# Designing a nanobody against tellurite resistance protein TerB

Target, TerB from Alphaproteobacteria: MSTISHQTALVYTMVIVSAADRNMTDSEILTIGEIVRTLPVFRDYDRDLLPTAAADCAAMLGQDEGLEAVLGLIQEALPERLRETAYALACDVAAADESLGQEELRLLEIIRHRLDINRLHAAAIEKGAAARYAHA

Starting nanobody: QVQLVESGGGLVQAGGSLRLSCAASGSTIGDYVTGWYRQAPGKQRELVAAILSPSMTVYADSVKGRFTLSRDNAKNTVYLQMNSLKPEDTAVYYCNVGFLPAYWGQGTQVTVSS

Computed backbone of the complex, before any changes:
């Protein structure tokens, strides 16, 4: 009943990371939009639902222990094979913002732990995101 | 440390209007996700409206078209303009900034009489 789809869980993951220490930037919103438009896991996801998903996420974050509730839904909704996908998308959104805040770094650590991401795999995913968003 | 002070609540007849203000100190709120939540007695706190980005403001379905959220960065203040108020809007309204950690005001009572 309170279970969300795996696609919604991935969207929530990106939203909470992009909003962790600042407003979501236009760059981060565009990045989330491009991810949803292009990745196979979102093939049948209706992009017009992104504002609704963001509103639902905001509603839960406003509850007592709201972040824990959102993380719990994400963990419950993701099949094991998509846990690293979620972490990779979190890292991509964090890398799209030119500066990482302490809140974003703390949230990435929380997500890695809650989704039981192997530390070596997490480092590879983080490096991959850094490489894709590097500046000349 | 962010401090939030709400004002503008009160008693109003159905169909009336109120404007809630949330003045922030200790940090610039223009950089943060900012919003209003409300809680009626015996119910869970629910989203009313939130500014998620300069270009994205979201509203609960129950208030769309009646409420407008805005932010004045020069005054470090967030406003909730509430029009066409209904008895169902009766609640304590809370200003919120962020979620890690979440900063909350103490709340302002809005009572809509029929």
């Amino acid at each position: 009943m309170s279970t969300i789809s795996h696609q919604t869980a991935l969207v929530y993951t990106m939203v909470i990371v992009s909003a962790a220490d600042r407003n979501m930037t236009d760059s981060e919103i565009l990045t989330i939009g491009e991810i949803v438009r292009t990745l196979p896991v979102f093939r049948d996801y209706d992009r017009d639902l992104l504002p609704t998903a963001a509103a639902d996420c905001a509603a839960m974050l406003g509850q007592d222990e709201g972040l824990e509730a959102v993380l719990g839904l994400i963990q419950e909704a993701l099949p094991e094979r998509l846990r690293e996908t979620a972490y990779a998308l979190a890292c991509d959104v964090a890398a799209a913002d030119e500066s990482l805040g302490q809140e974003e770094l703390r949230l990435l650590e929380i997500i890695r732990h809650r989704l039981d991401i192997n530390r070596l795999h997490a480092a590879a995913i983080e490096k991959g995101a850094a490489a894709r968003y590097a500046h000349a | 440390q962010v401090q939030l002070v709400e004002s503008g609540g009160g008693l109003v007849q159905a169909g009336g209007s109120l404007r809630l203000s949330c003045a922030a100190s200790g940090s610039t709120i223009g950089d943060y996700v900012t919003g209003w939540y409300r809680q009626a007695p015996g119910k869970q706190r629910e989203l009313v409206a939130a500014i998620l980005s300069p270009s994205m403001t979201v509203y609960a379905d129950s208030v769309k078209g009646r409420f407008t959220l805005s932010r004045d960065n020069a005054k470090n203040t967030v406003y909730l303009q509430m029009n066409s108020l209904k008895p169902e809007d009766t609640a304590v309204y809370y200003c919120n900034v962020g979620f890690l950690p979440a900063y909350w005001g103490q709340g302002t009572q809005v009572t809509v009489s029929s």

The site on TerB includes a polar loop around D21 to T25 and neighbouring helices bearing small or hydrophobic residues such as A19, A54, A58 and L61. Numbering runs sequentially along each chain, with no antibody scheme.

Nothing here is measured: structures and binding outcomes are all computational predictions. Every edit is to the nanobody and is made on the best design so far, which I call the reference.

## 1. L52F + L100R

With L52F + L100R, the nanobody is predicted to associate far less readily than the starting design. In the reference, CDR2's L52 touches target A54 and makes a backbone hydrogen bond with target M24, while CDR3's L100 rests against target E103. Arginine might seem a natural partner for that glutamate, but the variant has no reliable pose, so neither edit can be judged separately.

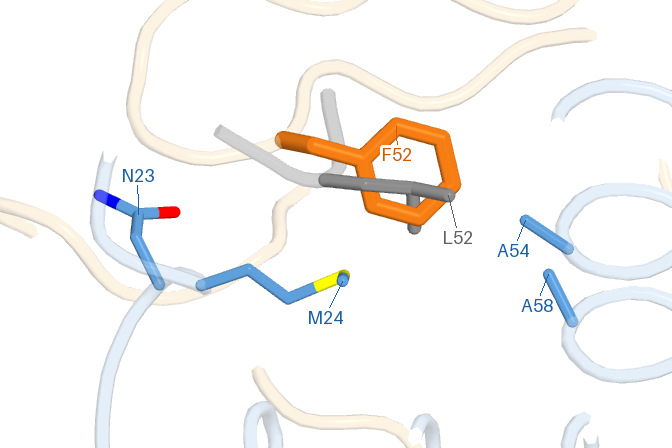
L52F laid onto the earlier design's pose near target M24, A54 and A58, with the old side chain gray, the new one orange and target residues blue. In every panel, a dashed line is a polar contact in that particular model; the description keeps to bonds found in a majority of the models.

## 2. G30S + S53H

The G30S + S53H variant looks like a better binder in the prediction, and becomes the reference. CDR1's S30 keeps the glycine's backbone hydrogen bond to target N23. In CDR2, S53 touches only target M24, whereas H53 also reaches T25 and I29 and hydrogen-bonds to D26, which binder S55 lets go. Histidine offers both a flat ring and a polar nitrogen, so it is the likelier contributor on this mixed surface.

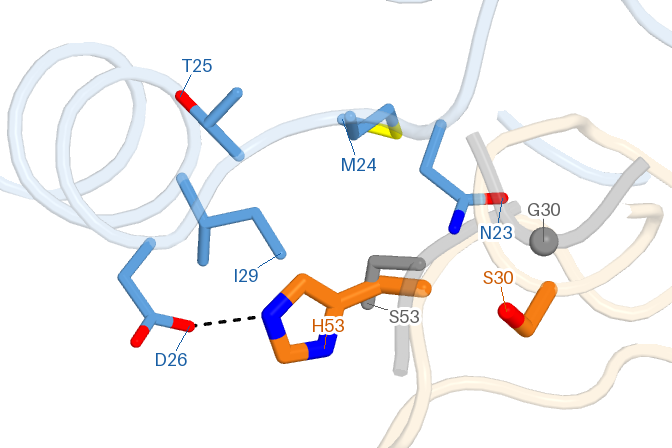
S53H and G30S with target N23, M24, T25, D26 and I29.

## 3. D31N + V33T

Swap in D31N + V33T and predicted binding ends up about the same, so the reference stays. N31 retains the backbone-to-backbone hydrogen bond with target N23, which needs no particular side chain. T33, similar in shape to valine, still touches target A19 and trades a packing contact with N23 for a backbone hydrogen bond.

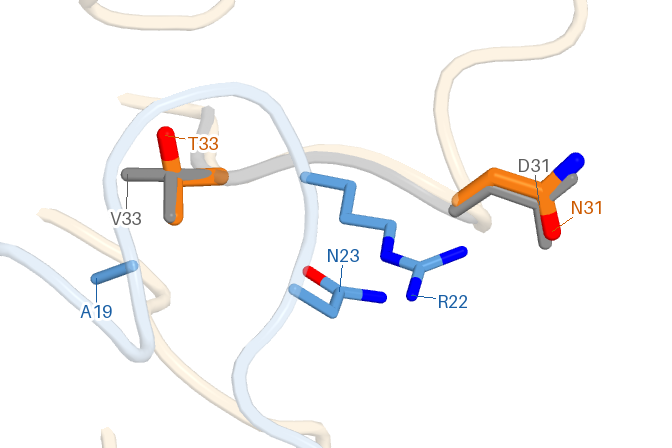
V33T and D31N beside target A19, R22 and N23.

## 4. Y32F + L52F

Carrying Y32F + L52F, the modelled complex appears more stable, and both edits go forward. F52 keeps the leucine's contacts with target M24 and A54, backbone bond included, and adds A19 and A58. Alanines leave room for a broad hydrophobic ring, which plausibly explains the gain. Binder Y37 and L47 also settle against target A58, and binder V58 against P51. CDR1's F32 stays on target D21 but leaves R22.

L52F also appears in design 1, which now casts suspicion on L100R, although the backgrounds differ.

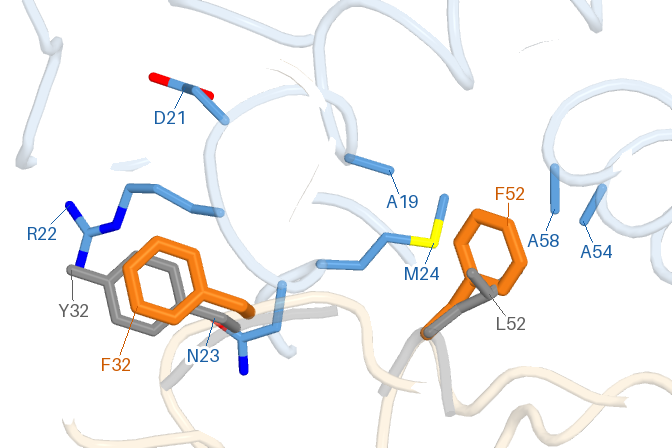
L52F and Y32F among target A19, D21, R22, M24, A54 and A58.

## 5. F32Q + F99R

For F32Q + F99R, predicted affinity declines steeply from the reference. Q32 only grazes target D21, R22 and N23, where the ring sat against D21. In CDR3, R99 keeps the phenylalanine's contacts with target A20 and L61 but loses A58. Binder V33 and L100 pick up contacts, yet placing a charge among nonpolar residues probably costs more than they return.

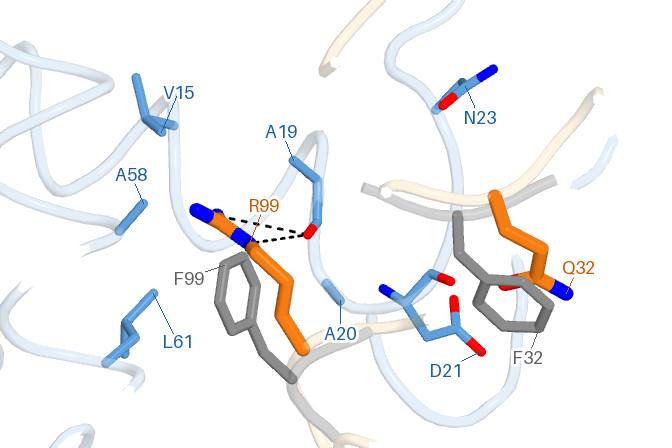
F99R and F32Q with target A20, D21, N23, A58 and L61.

## 6. S30N + F52A

S30N + F52A is expected to associate much less readily than the reference. A52 holds on to target M24, including the backbone bond, but cannot reach A19, A54 or A58. Binder Y37, L47 and V58 each lose a helix contact too, suggesting that the ring helps seat this whole face. N30 no longer bonds to target N23, which may add to the damage.

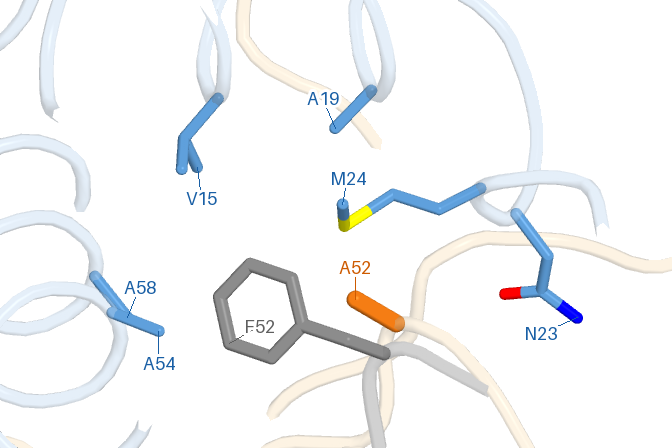
F52A facing target A19, M24, A54 and A58.

## 7. H53F + V58L

The H53F + V58L variant looks like a far worse binder, with no dependable pose predicted. Phenylalanine keeps a ring at position 53 but cannot reproduce the histidine's hydrogen bond to target D26. Leucine may also fit poorly where binder V58 meets target P51 and A55. Either could be responsible.

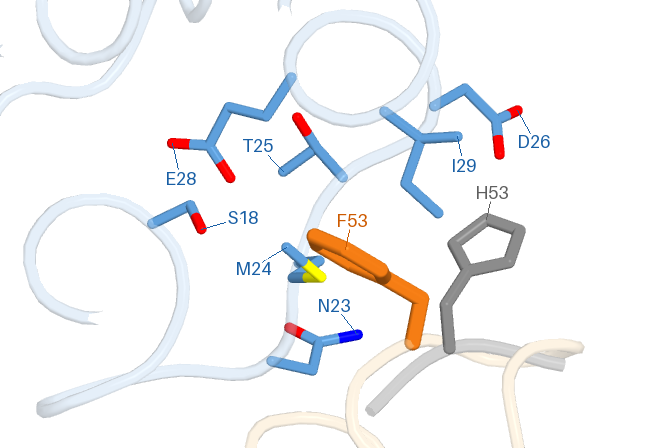
H53F laid onto the earlier design's pose near target M24, T25, D26 and I29.

## 8. F32W + F52Y

Put in F32W + F52Y and you get a much weaker predicted binder, whose placement is uncertain. Tryptophan enlarges the ring that lies against target D21. Tyrosine adds a hydroxyl where F52 sits among target A19, M24, A54 and A58. A buried hydroxyl needs both space and a hydrogen-bond partner, and these side chains offer little in the way of partners.

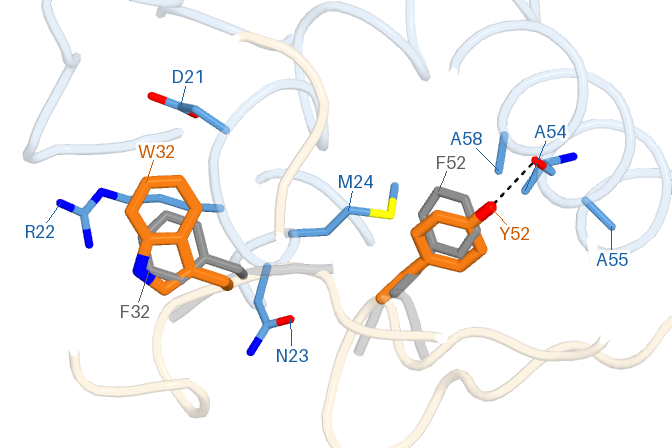
F52Y and F32W with target D21, R22, M24, A54 and A58.

## 9. F52I + L100Y

With F52I + L100Y, the computed complex appears far less stable and has no convincing pose. Isoleucine is hydrophobic, but it is shorter and branches near the backbone, so it probably cannot span the target alanines as F52 does. L100, now touching target A20 and L67 with a backbone bond to A20, gives way to a larger, partly polar residue. The two effects cannot be separated.

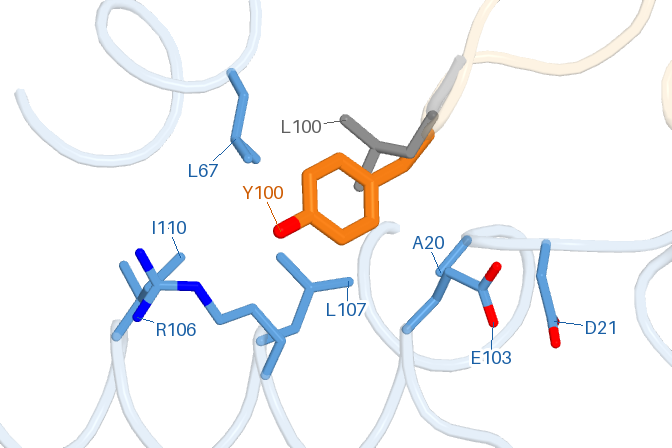
L100Y near target A20, L67, E103 and L107.

## 10. F52Y + Y59H

F52Y + Y59H brings a large drop in predicted affinity, again without a trustworthy pose. Binder Y59 has no lasting contact with the target in the reference, so the simpler explanation is the added hydroxyl at position 52, among target A19, A54 and A58. An indirect effect of H59 on CDR2 remains possible.

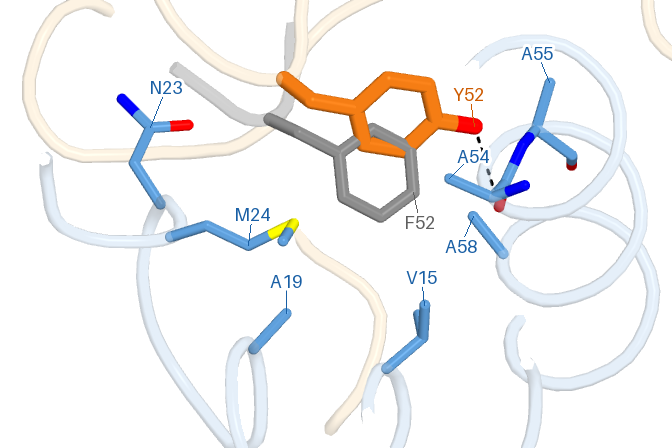
F52Y beside target A19, M24, A54, A55 and A58.

## 11. F52Y + F99Y

The F52Y + F99Y nanobody is predicted to engage TerB far less readily, and its position is unresolved. Both phenylalanines touch target A58 in the reference, with F99 also against A20 and L61, so this adds hydroxyls to one largely nonpolar patch. Y52 has now fared badly with three different partner edits, a good hint that it is unwelcome.

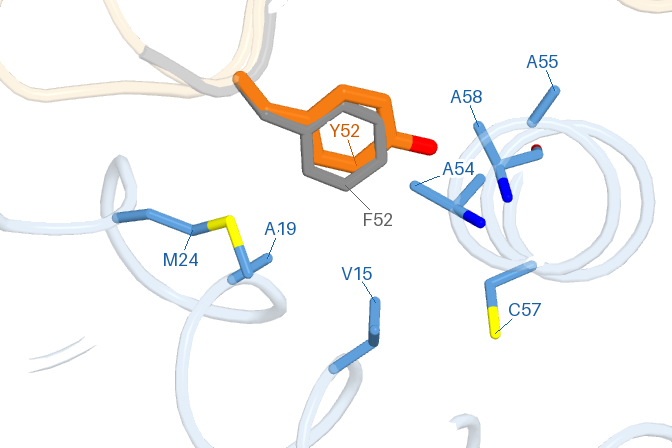
F52Y laid onto the earlier design's pose near target A19, M24, A54 and A58.

## 12. V33W + S55V

V33W + S55V looks like a much poorer binder in the model. W33 extends beyond the valine's contact with target A19 to A58 and L61, and binder F99 gains hydrophobic contacts too. However, the backbone hydrogen bonds from binder D31, F52 and L100 to target N23, M24 and A20 all disappear. My reading is that the bulky indole wedges the backbones apart. Position 55 only brushes the target with either residue.

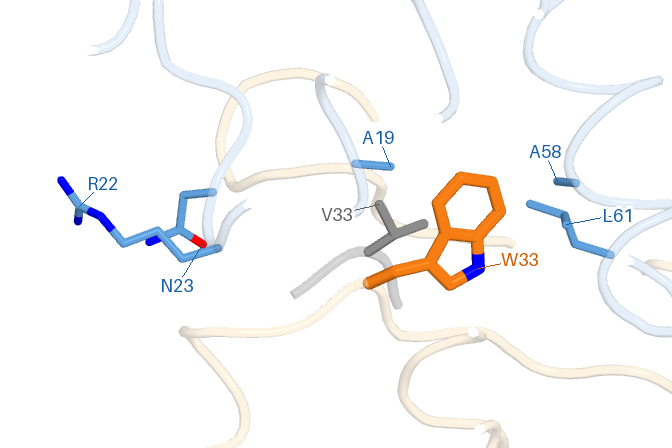
V33W with target A19, N23, A58 and L61.

## 13. F32W + V58A

Swap in F32W + V58A and predicted binding ends up far weaker. W32 shifts from target D21 to R22, while the shortened side chain at binder position 58 keeps target A55 but loses P51. Binder V33 and F52 both come off target A19, and L47 off target A58. The interface seems to loosen broadly, and either edit could start that.

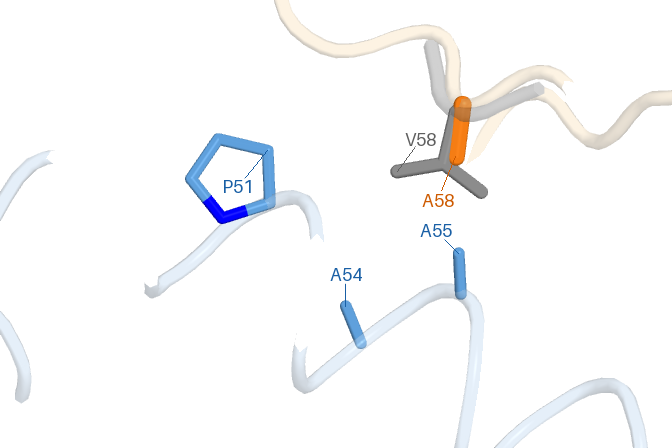
V58A facing target P51, A54 and A55.

## 14. D31S + L100F

Carrying D31S + L100F, the complex is computed to be more stable, making this the new reference. S31 preserves the backbone bond to target N23. F100 loses the leucine's backbone bond to target A20, but still lies against A20 and L67 and now reaches L61. Fuller hydrophobic coverage is a plausible cause, though removing a negative charge near the loop carrying target D21 could also help.

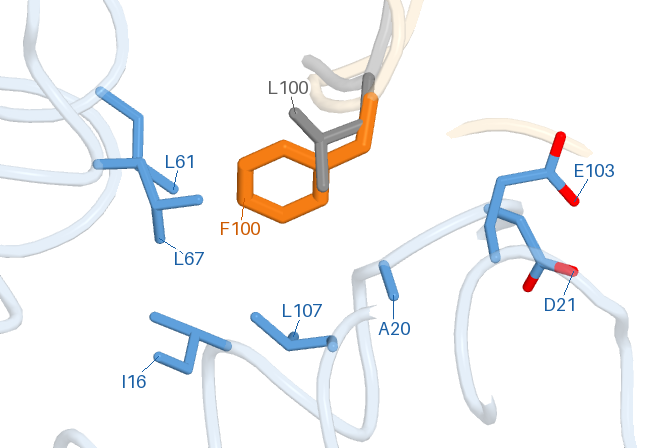
L100F among target A20, L61, L67 and L107.

## 15. V58F + F99Y

For V58F + F99Y, expected affinity falls far below the reference. F58 touches target A55 but loses P51, despite being larger than valine. Y99 keeps target A58 and L61 but loses A19. Binder V33 and F52 also leave A19, and H53 leaves target M24. Added bulk, the hydroxyl or both may be pushing the nanobody out of its seat.

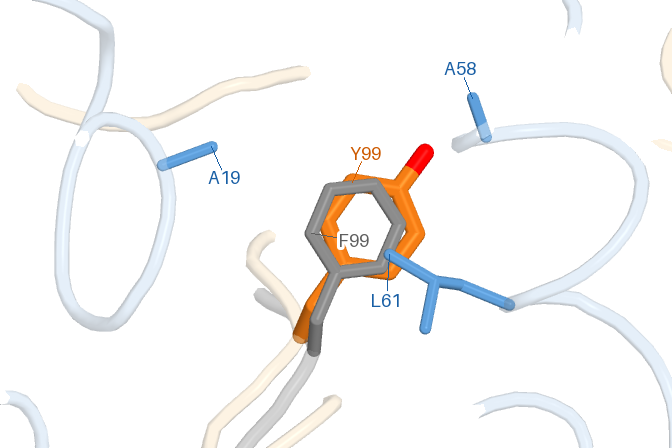
F99Y beside target A19, A58 and L61.

## 16. S30E + F52S

S30E + F52S is predicted to associate much less readily, with no well-defined pose. Serine removes the ring that bridges target A19, M24, A54 and A58, echoing the design with alanine there. Glutamate replaces the small residue bonded to target N23 and brings negative charge toward a region containing target D21 and D26, which may be a further penalty.

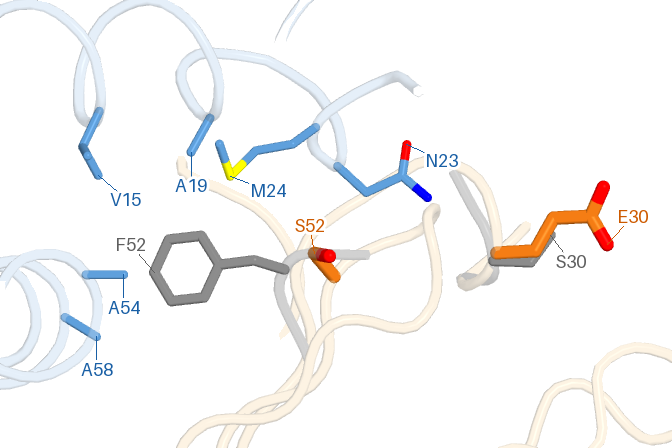
F52S and S30E laid onto the earlier design's pose near target A19, N23, M24, A54 and A58.

## 17. M56S + F99R

The M56S + F99R variant looks like a far weaker binder, and the prediction cannot place it with confidence. CDR2's M56 only skims target M24 and A54, whereas F99 sits against target A19, A58 and L61. Together with design 5, this points to arginine being a poor match for that nonpolar patch.

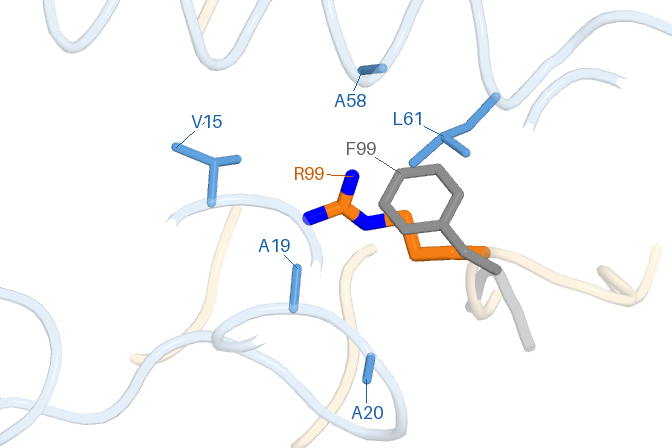
F99R laid onto the earlier design's pose near target A19, A20, A58 and L61.

## 18. S31D + H53Y

Put in S31D + H53Y and the predicted binder is much weaker, with no settled pose. D31 is present in earlier references that bond well to target N23, so H53Y is the likelier culprit. Tyrosine can donate a hydrogen bond, but its hydroxyl lies farther out than histidine's nitrogens and may miss target D26, while the larger ring may crowd M24, T25 and I29.

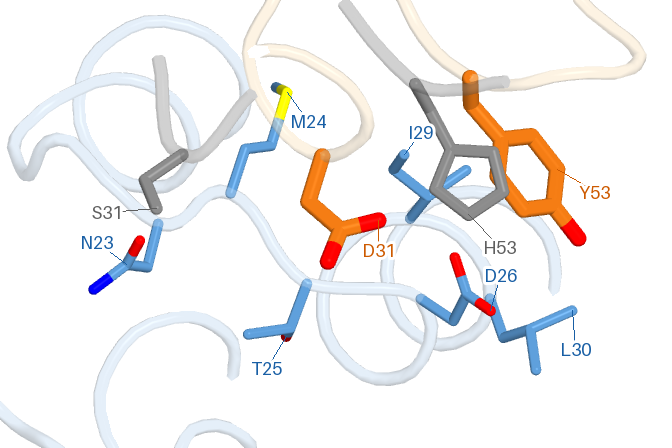
H53Y and S31D with target N23, M24, T25, D26 and I29.

## What TerB wants from a binder

The best overall is design 14, carrying G30S + D31S + Y32F + L52F + S53H + L100F. It has a confidently modelled interface and is predicted to bind far better than the starting nanobody.

Final sequence: QVQLVESGGGLVQAGGSLRLSCAASGSTISSFVTGWYRQAPGKQRELVAAIFHPSMTVYADSVKGRFTLSRDNAKNTVYLQMNSLKPEDTAVYYCNVGFFPAYWGQGTQVTVSS

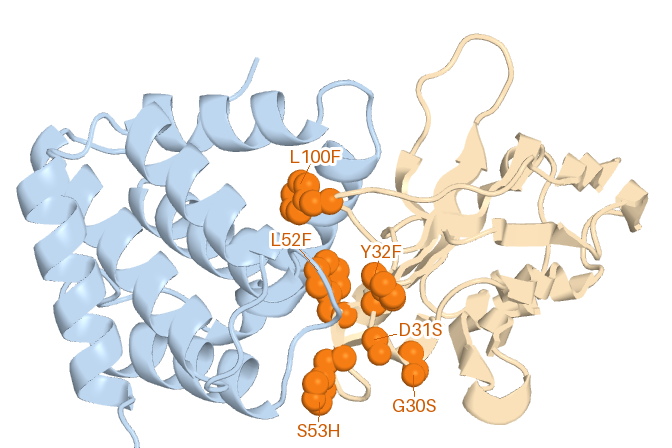
The whole final complex, with TerB pale blue, the nanobody pale orange and side chains that differ from the start shown as orange spheres.

Because the edits come in pairs, preferences at single positions are inferences. The predictions favor phenylalanine at binder positions 52, 99 and 100, covering the nonpolar surface of target A19, A20, M24, A54, A58, L61 and L67. At position 53 they favor histidine, which combines packing with a hydrogen bond to target D26.

Around that core, they favor small serines at binder positions 30 and 31, with backbone bonds to target N23, and phenylalanine at 32 against target D21. Position 33 suits valine or the similarly sized threonine, and 58 suits valine against target P51 and A55. Framework residues Y37, R45, L47 and W104 hold the target stretch from A55 to Q63, although no edit tests them.

The predictions argue against tyrosine at 52, 53, 99 or 100, arginine at 99 or 100, small or beta-branched residues at 52, tryptophan at 32 or 33, and resizing 58. Extra side-chain contact appears to help only while the backbone hydrogen bonds to target N23 and M24 survive.